Interviewer: How does a small helical protein grip a surface where greasy side chains lie among charged ones, covering the first without leaving the second short of partners? Our target is a streptococcal sequence from the bifunctional nicotinamide mononucleotide adenylyltransferase/ADP-ribose pyrophosphatase.

The target sequence: MEIKKHFGVYGVCFENGKLLCIEKTRGPYQHRYDLPGGSQQLGEGLTKTLIREVLEETGYKLKGYANPRIYDVLVQEDGQDFAVHHIMAFYDIVLDFEHSQNSISQEVLDGSNDSANALWVNLEEITTENASPLVLKVKSELLGFPELDMTSYRNWKVK

The starting binder, with two helices and 63 residues: VLTEREQDDRQMAALLGFLEFYLGQAEDLAKNGSSPRDRARFAWHAARARASIERLREILERR

Computed backbone of the complex, before any changes:
């Protein structure tokens, strides 16, 4: 079975019991809570990618980022003859609420990202049925039980 | 011009180097931090950094 690699960088913002999420409209994690982020453009590097993707997908600019860490999953969609090894660099992020409001509508309407809207989600609302593997990794981490081993999904259902 | 895979591998290798440096600092603060809360916080950061270093080494060594 072929295994394809995907590497992305994602922002984790947890405030007042709520996790900053997006909901993608296409891809293996569509119609699930997902993290803002994505893959680098040529020559971009991780932190510029993080800043760009969070802005594009949520409309928030960043004041800071810290604490990079790696998680990975292996996802095979139901009926596919290949799997994707999704490698994720997570950063804790600090949002710049004061300077963010003016850019939300233009970046979202540009069609340069695959999310519908930014969402603030209580951890207790996050389930295996409504969240991406990324969000599940973050939930476990925030509850004090980080899932450090690669998690495999062999019959992943795309919603 | 690097391929997307080669660029990703370079970024993962750069992150590995940063984490190796960061781990040393986090471990020092976990041992020598000024309060029990700070020591516990940096012990937590060190544990995550160590796990990430191990995973990155495995990922970069495959093939």
């Amino acid at each position: 079975m072929e295994i394809k690699k995907h590497f992305g960088v994602y922002g984790v913002c947890f405030e007042n019991g709520k996790l900053l999420c997006i909901e993608k409209t296409r891809g293996p994690y569509q119609h699930r809570y997902d993290l803002p982020g994505g893959s680098q453009q040529l020559g971009e590097g991780l932190t510029k990618t993080l800043i760009r993707e969070v802005l594009e997908e949520t409309g928030y600019k960043l004041k800071g980022y810290a604490n990079p860490r790696i998680y990975d999953v292996l996802v095979q969609e139901d009926g596919q003859d290949f799997a994707v090894h999704h490698i994720m660099a997570f950063y804790d992020i600090v949002l710049d609420f004061e300077h963010s409001q003016n850019s939300i509508s233009q970046e979202v309407l540009d069609g340069s990202n695959d999310s519908a809207n930014a969402l603030w989600v209580n951890l207790e609302e996050i389930t295996t049925e409504n969240a991406s593997p990324l969000v599940l990794k973050v939930k476990s981490e925030l509850l004090g039980f980080p899932e450090l081993d690669m998690t495999s999904y062999r019959n992943w259902k795309v919603k | 011009v690097l391929t997307e895979r080669e660029q990703d591998d370079r970024q993962m290798a750069a992150l590995l180097g940063f984490l190796e440096f960061y781990l040393g600092q986090a471990e020092d603060l976990a041992k020598n931090g000024s309060s029990p809360r700070d020591r516990a916080r940096f012990a937590w950061h060190a544990a995550r950094a160590r796990a990430s270093i191990e995973r990155l080494r495995e990922i970069l060594e495959r093939r």

Designer: The structures and binding effects here may be believable, but all are computed and none is measured.

Interviewer: The first round changes binder Arg48 to Gln. The arginine forms a salt bridge with target Glu141 but lies against the like-charged Arg69. Is binding lower or higher?

Designer: Essentially the same, by prediction, so the mutation isn't kept. Gln48 hydrogen-bonds to target Glu141, and losing the repulsion may offset losing the salt bridge.

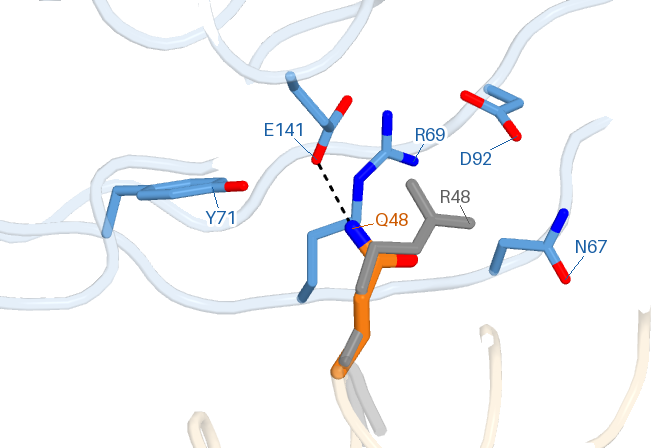
Arg48 to Gln near target Arg69 and Glu141, with the old side chain gray, the new one orange and target residues blue. The close-ups each come from a single predicted structure, whose polar contacts are dashed; the text goes by what most predictions agree on, which may be fewer bonds.

Interviewer: Next come binder Asp8 to Phe, Ala51 to Trp and Arg55 to Gln. Asp8 touches target Phe7 and Gln40, Ala51 touches Leu148, and Arg55 pairs with Asp72. Harmful or helpful?

Designer: Very harmful, apparently: no reliable complex is predicted. Added bulk or the lost salt bridge could be responsible.

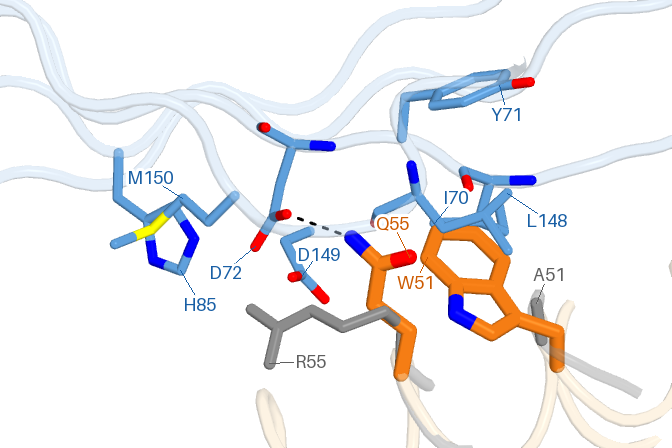
Arg55 to Gln and Ala51 to Trp near target Asp72 and Leu148.

Interviewer: Binder Leu15, in the first helix, rests on target Leu46, Pro68 and Ile70. With Leu15 to Phe, is binding less or more avid?

Designer: More avid, in the prediction, and this becomes the working design. The ring keeps those contacts and adds target Phe7, Arg69, Ala89 and Tyr91. It probably fills a largely hydrophobic hollow better than leucine does.

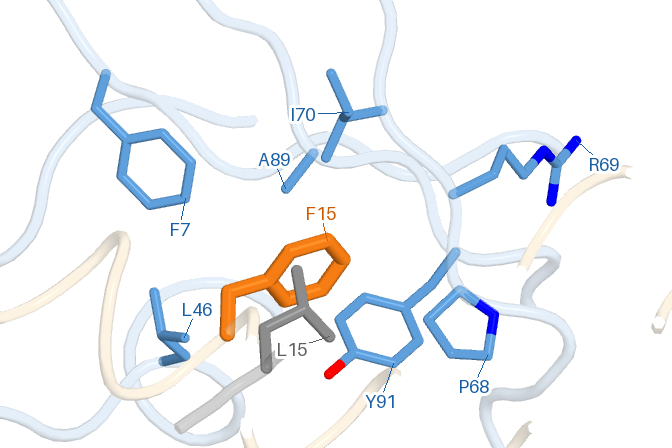
Leu15 to Phe among target Phe7, Leu46, Pro68, Ile70 and Tyr91.

Interviewer: Now binder Asp8 to Ser with Arg55 to His. Asp8 here hydrogen-bonds to the backbone of target Phe7, while Arg55 lies on Ile70 and pairs with Asp72. What happens to complex formation?

Designer: It is predicted to be about unaffected, and the working design stands. Ser8 only grazes the target, but His55 hydrogen-bonds to target Asp72, and binder Asp9 gains a salt bridge with target Lys5. These may compensate.

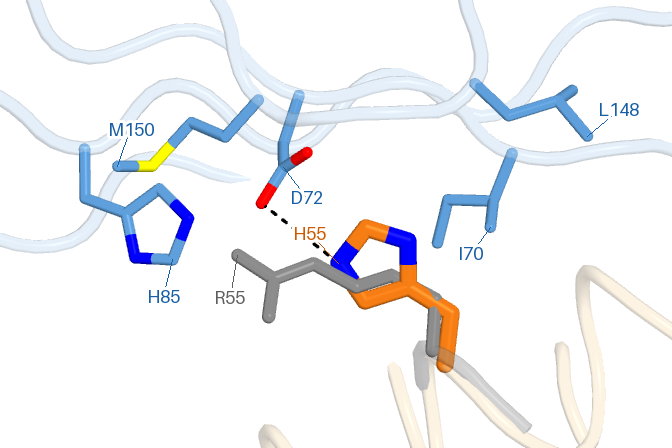
Arg55 to His near target Ile70 and Asp72.

Interviewer: Binder Phe15 occupies that hollow, and Tyr22 touches target Asn67 and Pro68. Can I order Phe15 to Tyr with Tyr22 to Val without losing binding?

Designer: No, predicted binding drops sharply, with no dependable pose. Burying a hydroxyl may be costly, or valine may be too short to replace Tyr22.

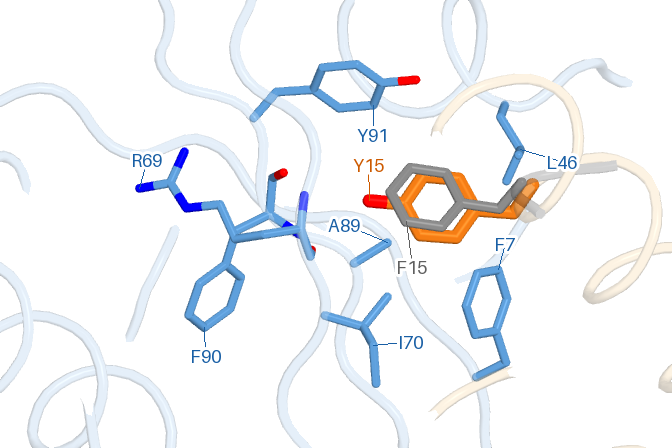
Phe15 to Tyr, overlaid on the earlier pose, near target Phe7, Leu46 and Ala89.

Interviewer: Binder Gln11 hydrogen-bonds to target Gln40 and touches Phe7 and Leu46; binder Leu19 sits on target Pro68. Would Gln11 to Tyr with Leu19 to Gln outcompete the working design?

Designer: No, it is expected to lose badly, and its placement is uncertain. Disturbing either the hydrogen bond or the nonpolar cover on the proline could explain that.

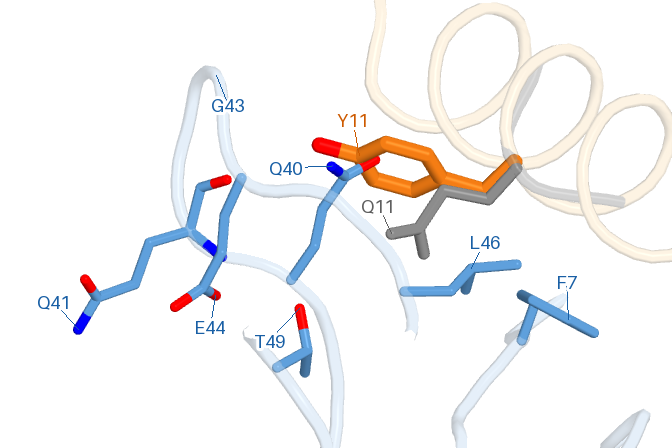
Gln11 to Tyr, overlaid on the earlier pose, near target Phe7, Gln40 and Leu46.

Interviewer: Take binder Asp8 to Phe alone, at that backbone contact with target Phe7. Lower binding or higher?

Designer: Lower, by prediction. The ring lies against target Lys5, Phe7 and Ile87, but the hydrogen bond is gone. Since serine seemed tolerable, bulk or greasiness may matter more than that bond.

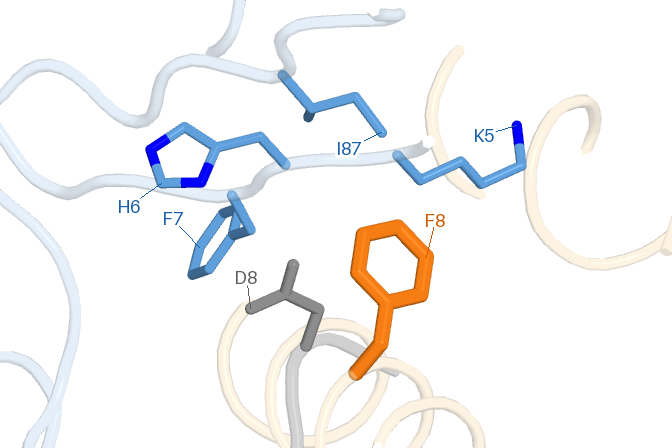
Asp8 to Phe near target Lys5, Phe7 and Ile87.

Interviewer: What about binder Phe15 to Met, in the hollow, with Arg55 to Trp, opposite target Asp72? Does that hurt or help?

Designer: It apparently hurts greatly, leaving no credible modelled complex. The ring and the salt bridge go together, so I can't divide the blame.

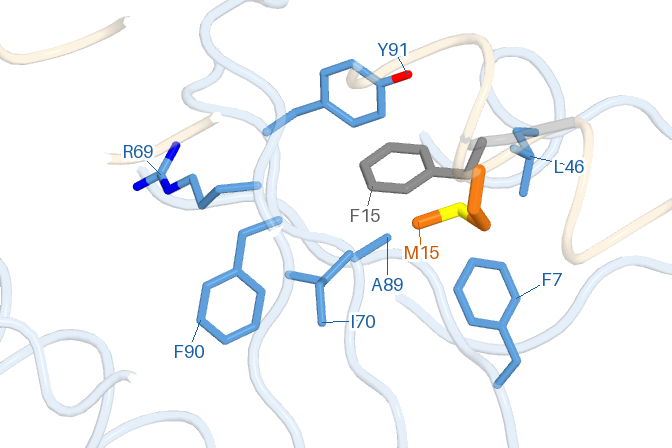
Phe15 to Met, overlaid on the earlier pose, near target Phe7, Leu46 and Ile70.

Interviewer: This round has binder Gln11 to Thr, Arg48 to Tyr and Ala49 to Leu. Gln11 bonds to target Gln40, Arg48 pairs with Glu141, and Ala49 just brushes Pro68. Less avid or more?

Designer: Far less avid, the prediction says, without a settled pose. Threonine may fall short of target Gln40, or the bulky replacements may crowd the interface.

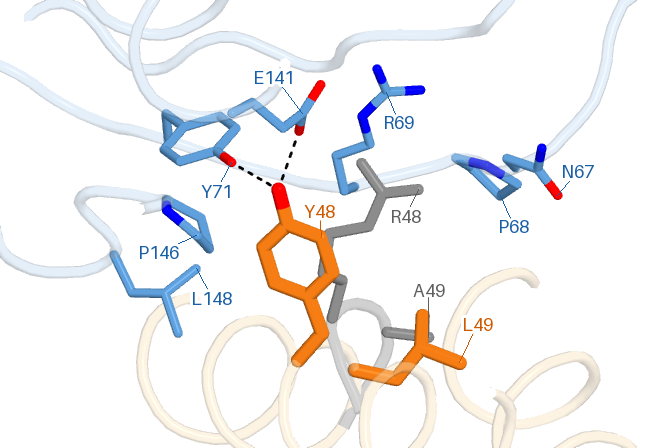
Arg48 to Tyr and Ala49 to Leu near target Pro68, Arg69 and Glu141.

Interviewer: Predict the effect of binder Arg55 to Asn alone, where arginine meets target Ile70 and Asp72.

Designer: Complex formation is predicted to be strongly disfavoured, and no trustworthy arrangement emerges. Asparagine may lack the reach to engage target Asp72 as arginine and histidine do.

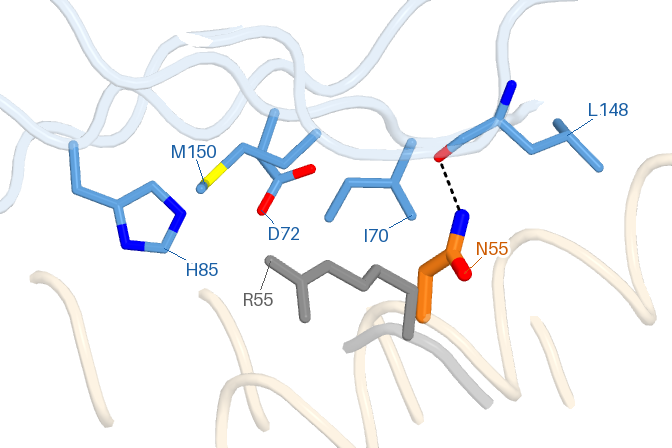
Arg55 to Asn near target Ile70 and Asp72.

Interviewer: Binder Ser52, in the second helix, touches target Arg69 and hydrogen-bonds to the backbone of Ile70. Is Ser52 to Trp safe to order?

Designer: No, binding likely falls steeply; the model can't place the binder with confidence. Serine sits close against the target strand, probably leaving no room for an indole.

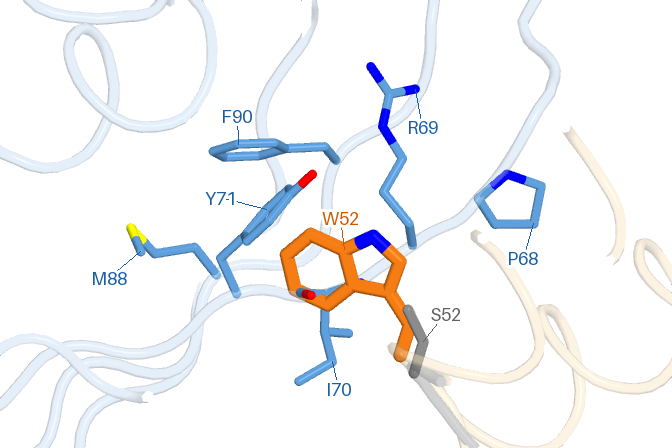
Ser52 to Trp, overlaid on the earlier pose, near target Arg69, Ile70 and Tyr71.

Interviewer: Would binder Arg55 to Trp by itself, replacing the partner of target Asp72, outcompete the working design?

Designer: No, it would plausibly lose by a wide margin, with no convincing predicted pose. A bulky neutral ring seems a poor partner for that carboxylate. This mutation could account for the earlier result with Met15, so methionine's own effect stays unknown.

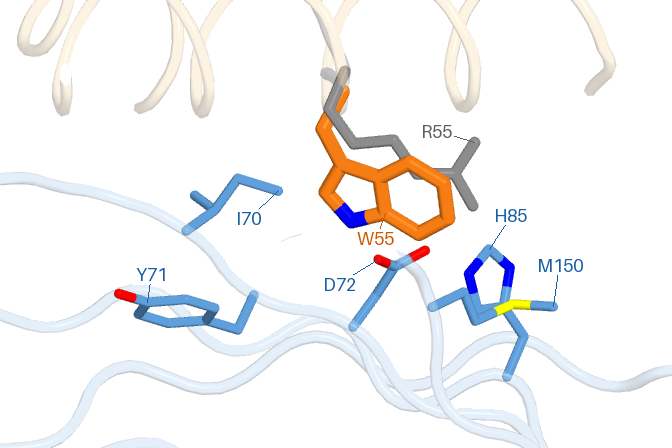
Arg55 to Trp, overlaid on the earlier pose, near target Ile70, Asp72 and His85.

Interviewer: Consider binder Met12 to Tyr, Phe15 to Trp and Ser52 to Gln. Met12 lies on target Phe7 and Ile87, Phe15 fills the hollow, and Ser52 bonds to the Ile70 backbone. Does binding fall or rise?

Designer: It is computed to fall a long way, and the docking becomes unreliable. All three side chains grow, so overpacking is a reasonable guess.

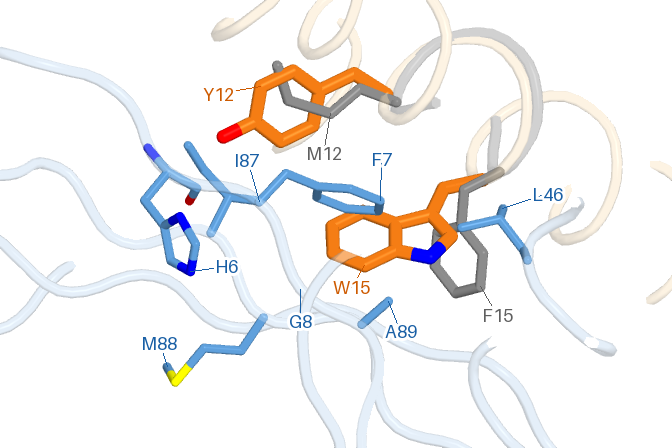
Phe15 to Trp and Met12 to Tyr, overlaid on the earlier pose, near target Phe7, Leu46 and Ile87.

Interviewer: Binder Ile59 packs against target His85 and Ile87 and has a backbone hydrogen bond with Lys5. Is Ile59 to Thr harmful or helpful?

Designer: Very harmful, apparently, with no well-defined complex predicted. Threonine keeps the branching but is smaller and polar, which suggests this spot needs hydrophobic cover.

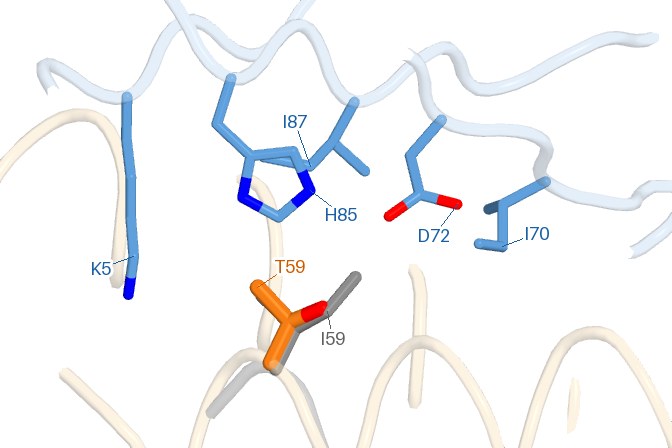
Ile59 to Thr, overlaid on the earlier pose, near target Lys5, His85 and Ile87.

Interviewer: Binder Arg48 to Gln returns, now with Arg62 to Glu. Arg48 still sits by target Arg69 and Glu141, while Arg62 has no lasting target contact. Less avid than the working design, or more?

Designer: More avid, by prediction, and both mutations are carried forward. Gln48 hydrogen-bonds to target Tyr71 and Glu141 without repelling Arg69. Glu62 makes no lasting contact either, though the shift in charge might help. Gln48 made little difference in the starting binder, so I can't credit it alone.

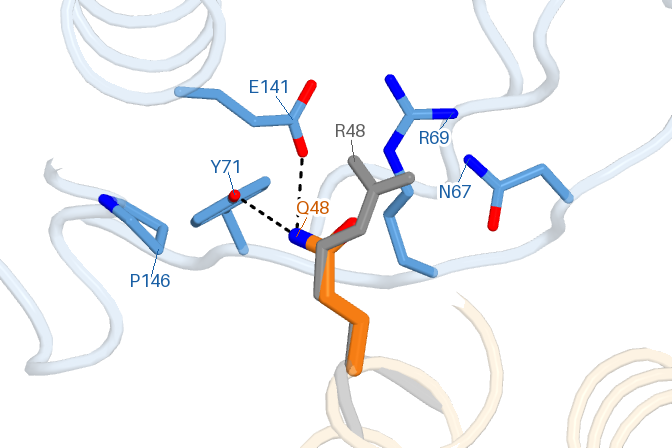
Arg48 to Gln near target Arg69, Tyr71 and Glu141.

Interviewer: Then binder Asp8 to Glu, Phe18 to Ile and Arg63 to Ser. Asp8 touches target His6 and Phe7, Phe18 rests on Leu46, and Arg63 skims Lys5. What do you predict for complex formation?

Designer: It is predicted to be favoured, and all three stay. Glu8 makes only glancing contact, Ile18 rests on target Pro68, and Ser63 hydrogen-bonds to target Lys5. Removing a positive charge near that lysine may help, but no mutation is isolated.

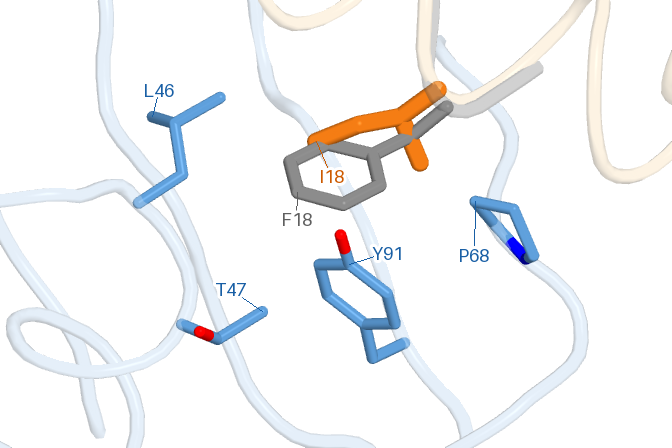
Phe18 to Ile near target Leu46, Pro68 and Tyr91.

Interviewer: Which design comes out best?

Designer: That one, predicted to bind far better than the start, with a confidently modelled interface. It carries Glu8, Phe15, Ile18, Gln48, Glu62 and Ser63.

Its sequence: VLTEREQEDRQMAAFLGILEFYLGQAEDLAKNGSSPRDRARFAWHAAQARASIERLREILEES

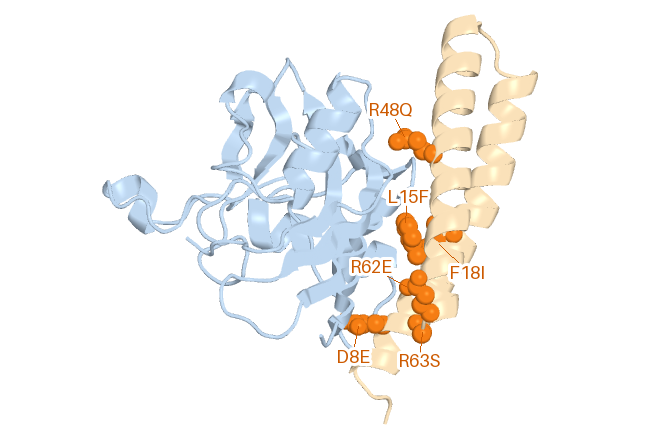
The final complex, with the target pale blue, the binder pale orange and side chains that differ from the start as orange spheres.

Interviewer: So what does this target want from a binder?

Designer: The predictions favour a hydrophobic centre, with binder Phe15 among target Phe7, Leu46, Pro68 and Ile70, and binder Ile59 against target His85 and Ile87. The best model also has binder Met12 on target Phe7 and Ile87, and binder Ile18, Leu19 and Tyr22 around target Pro68, though none of these is tested singly.

Around that centre, they favour well-placed polar groups on the binder: a small Ser52 against the target Ile70 backbone, and Arg55, or perhaps histidine, facing target Asp72. Binder Gln11 at target Gln40 and binder Gln48 at target Tyr71 and Glu141 fit the pattern. Less positive charge near target Lys5 and Arg69 may help too.

The predictions argue against phenylalanine at binder position 8, tryptophan at 52, asparagine or tryptophan at 55, and threonine at 59. An added aromatic ring appears to pay only where a hollow can receive it.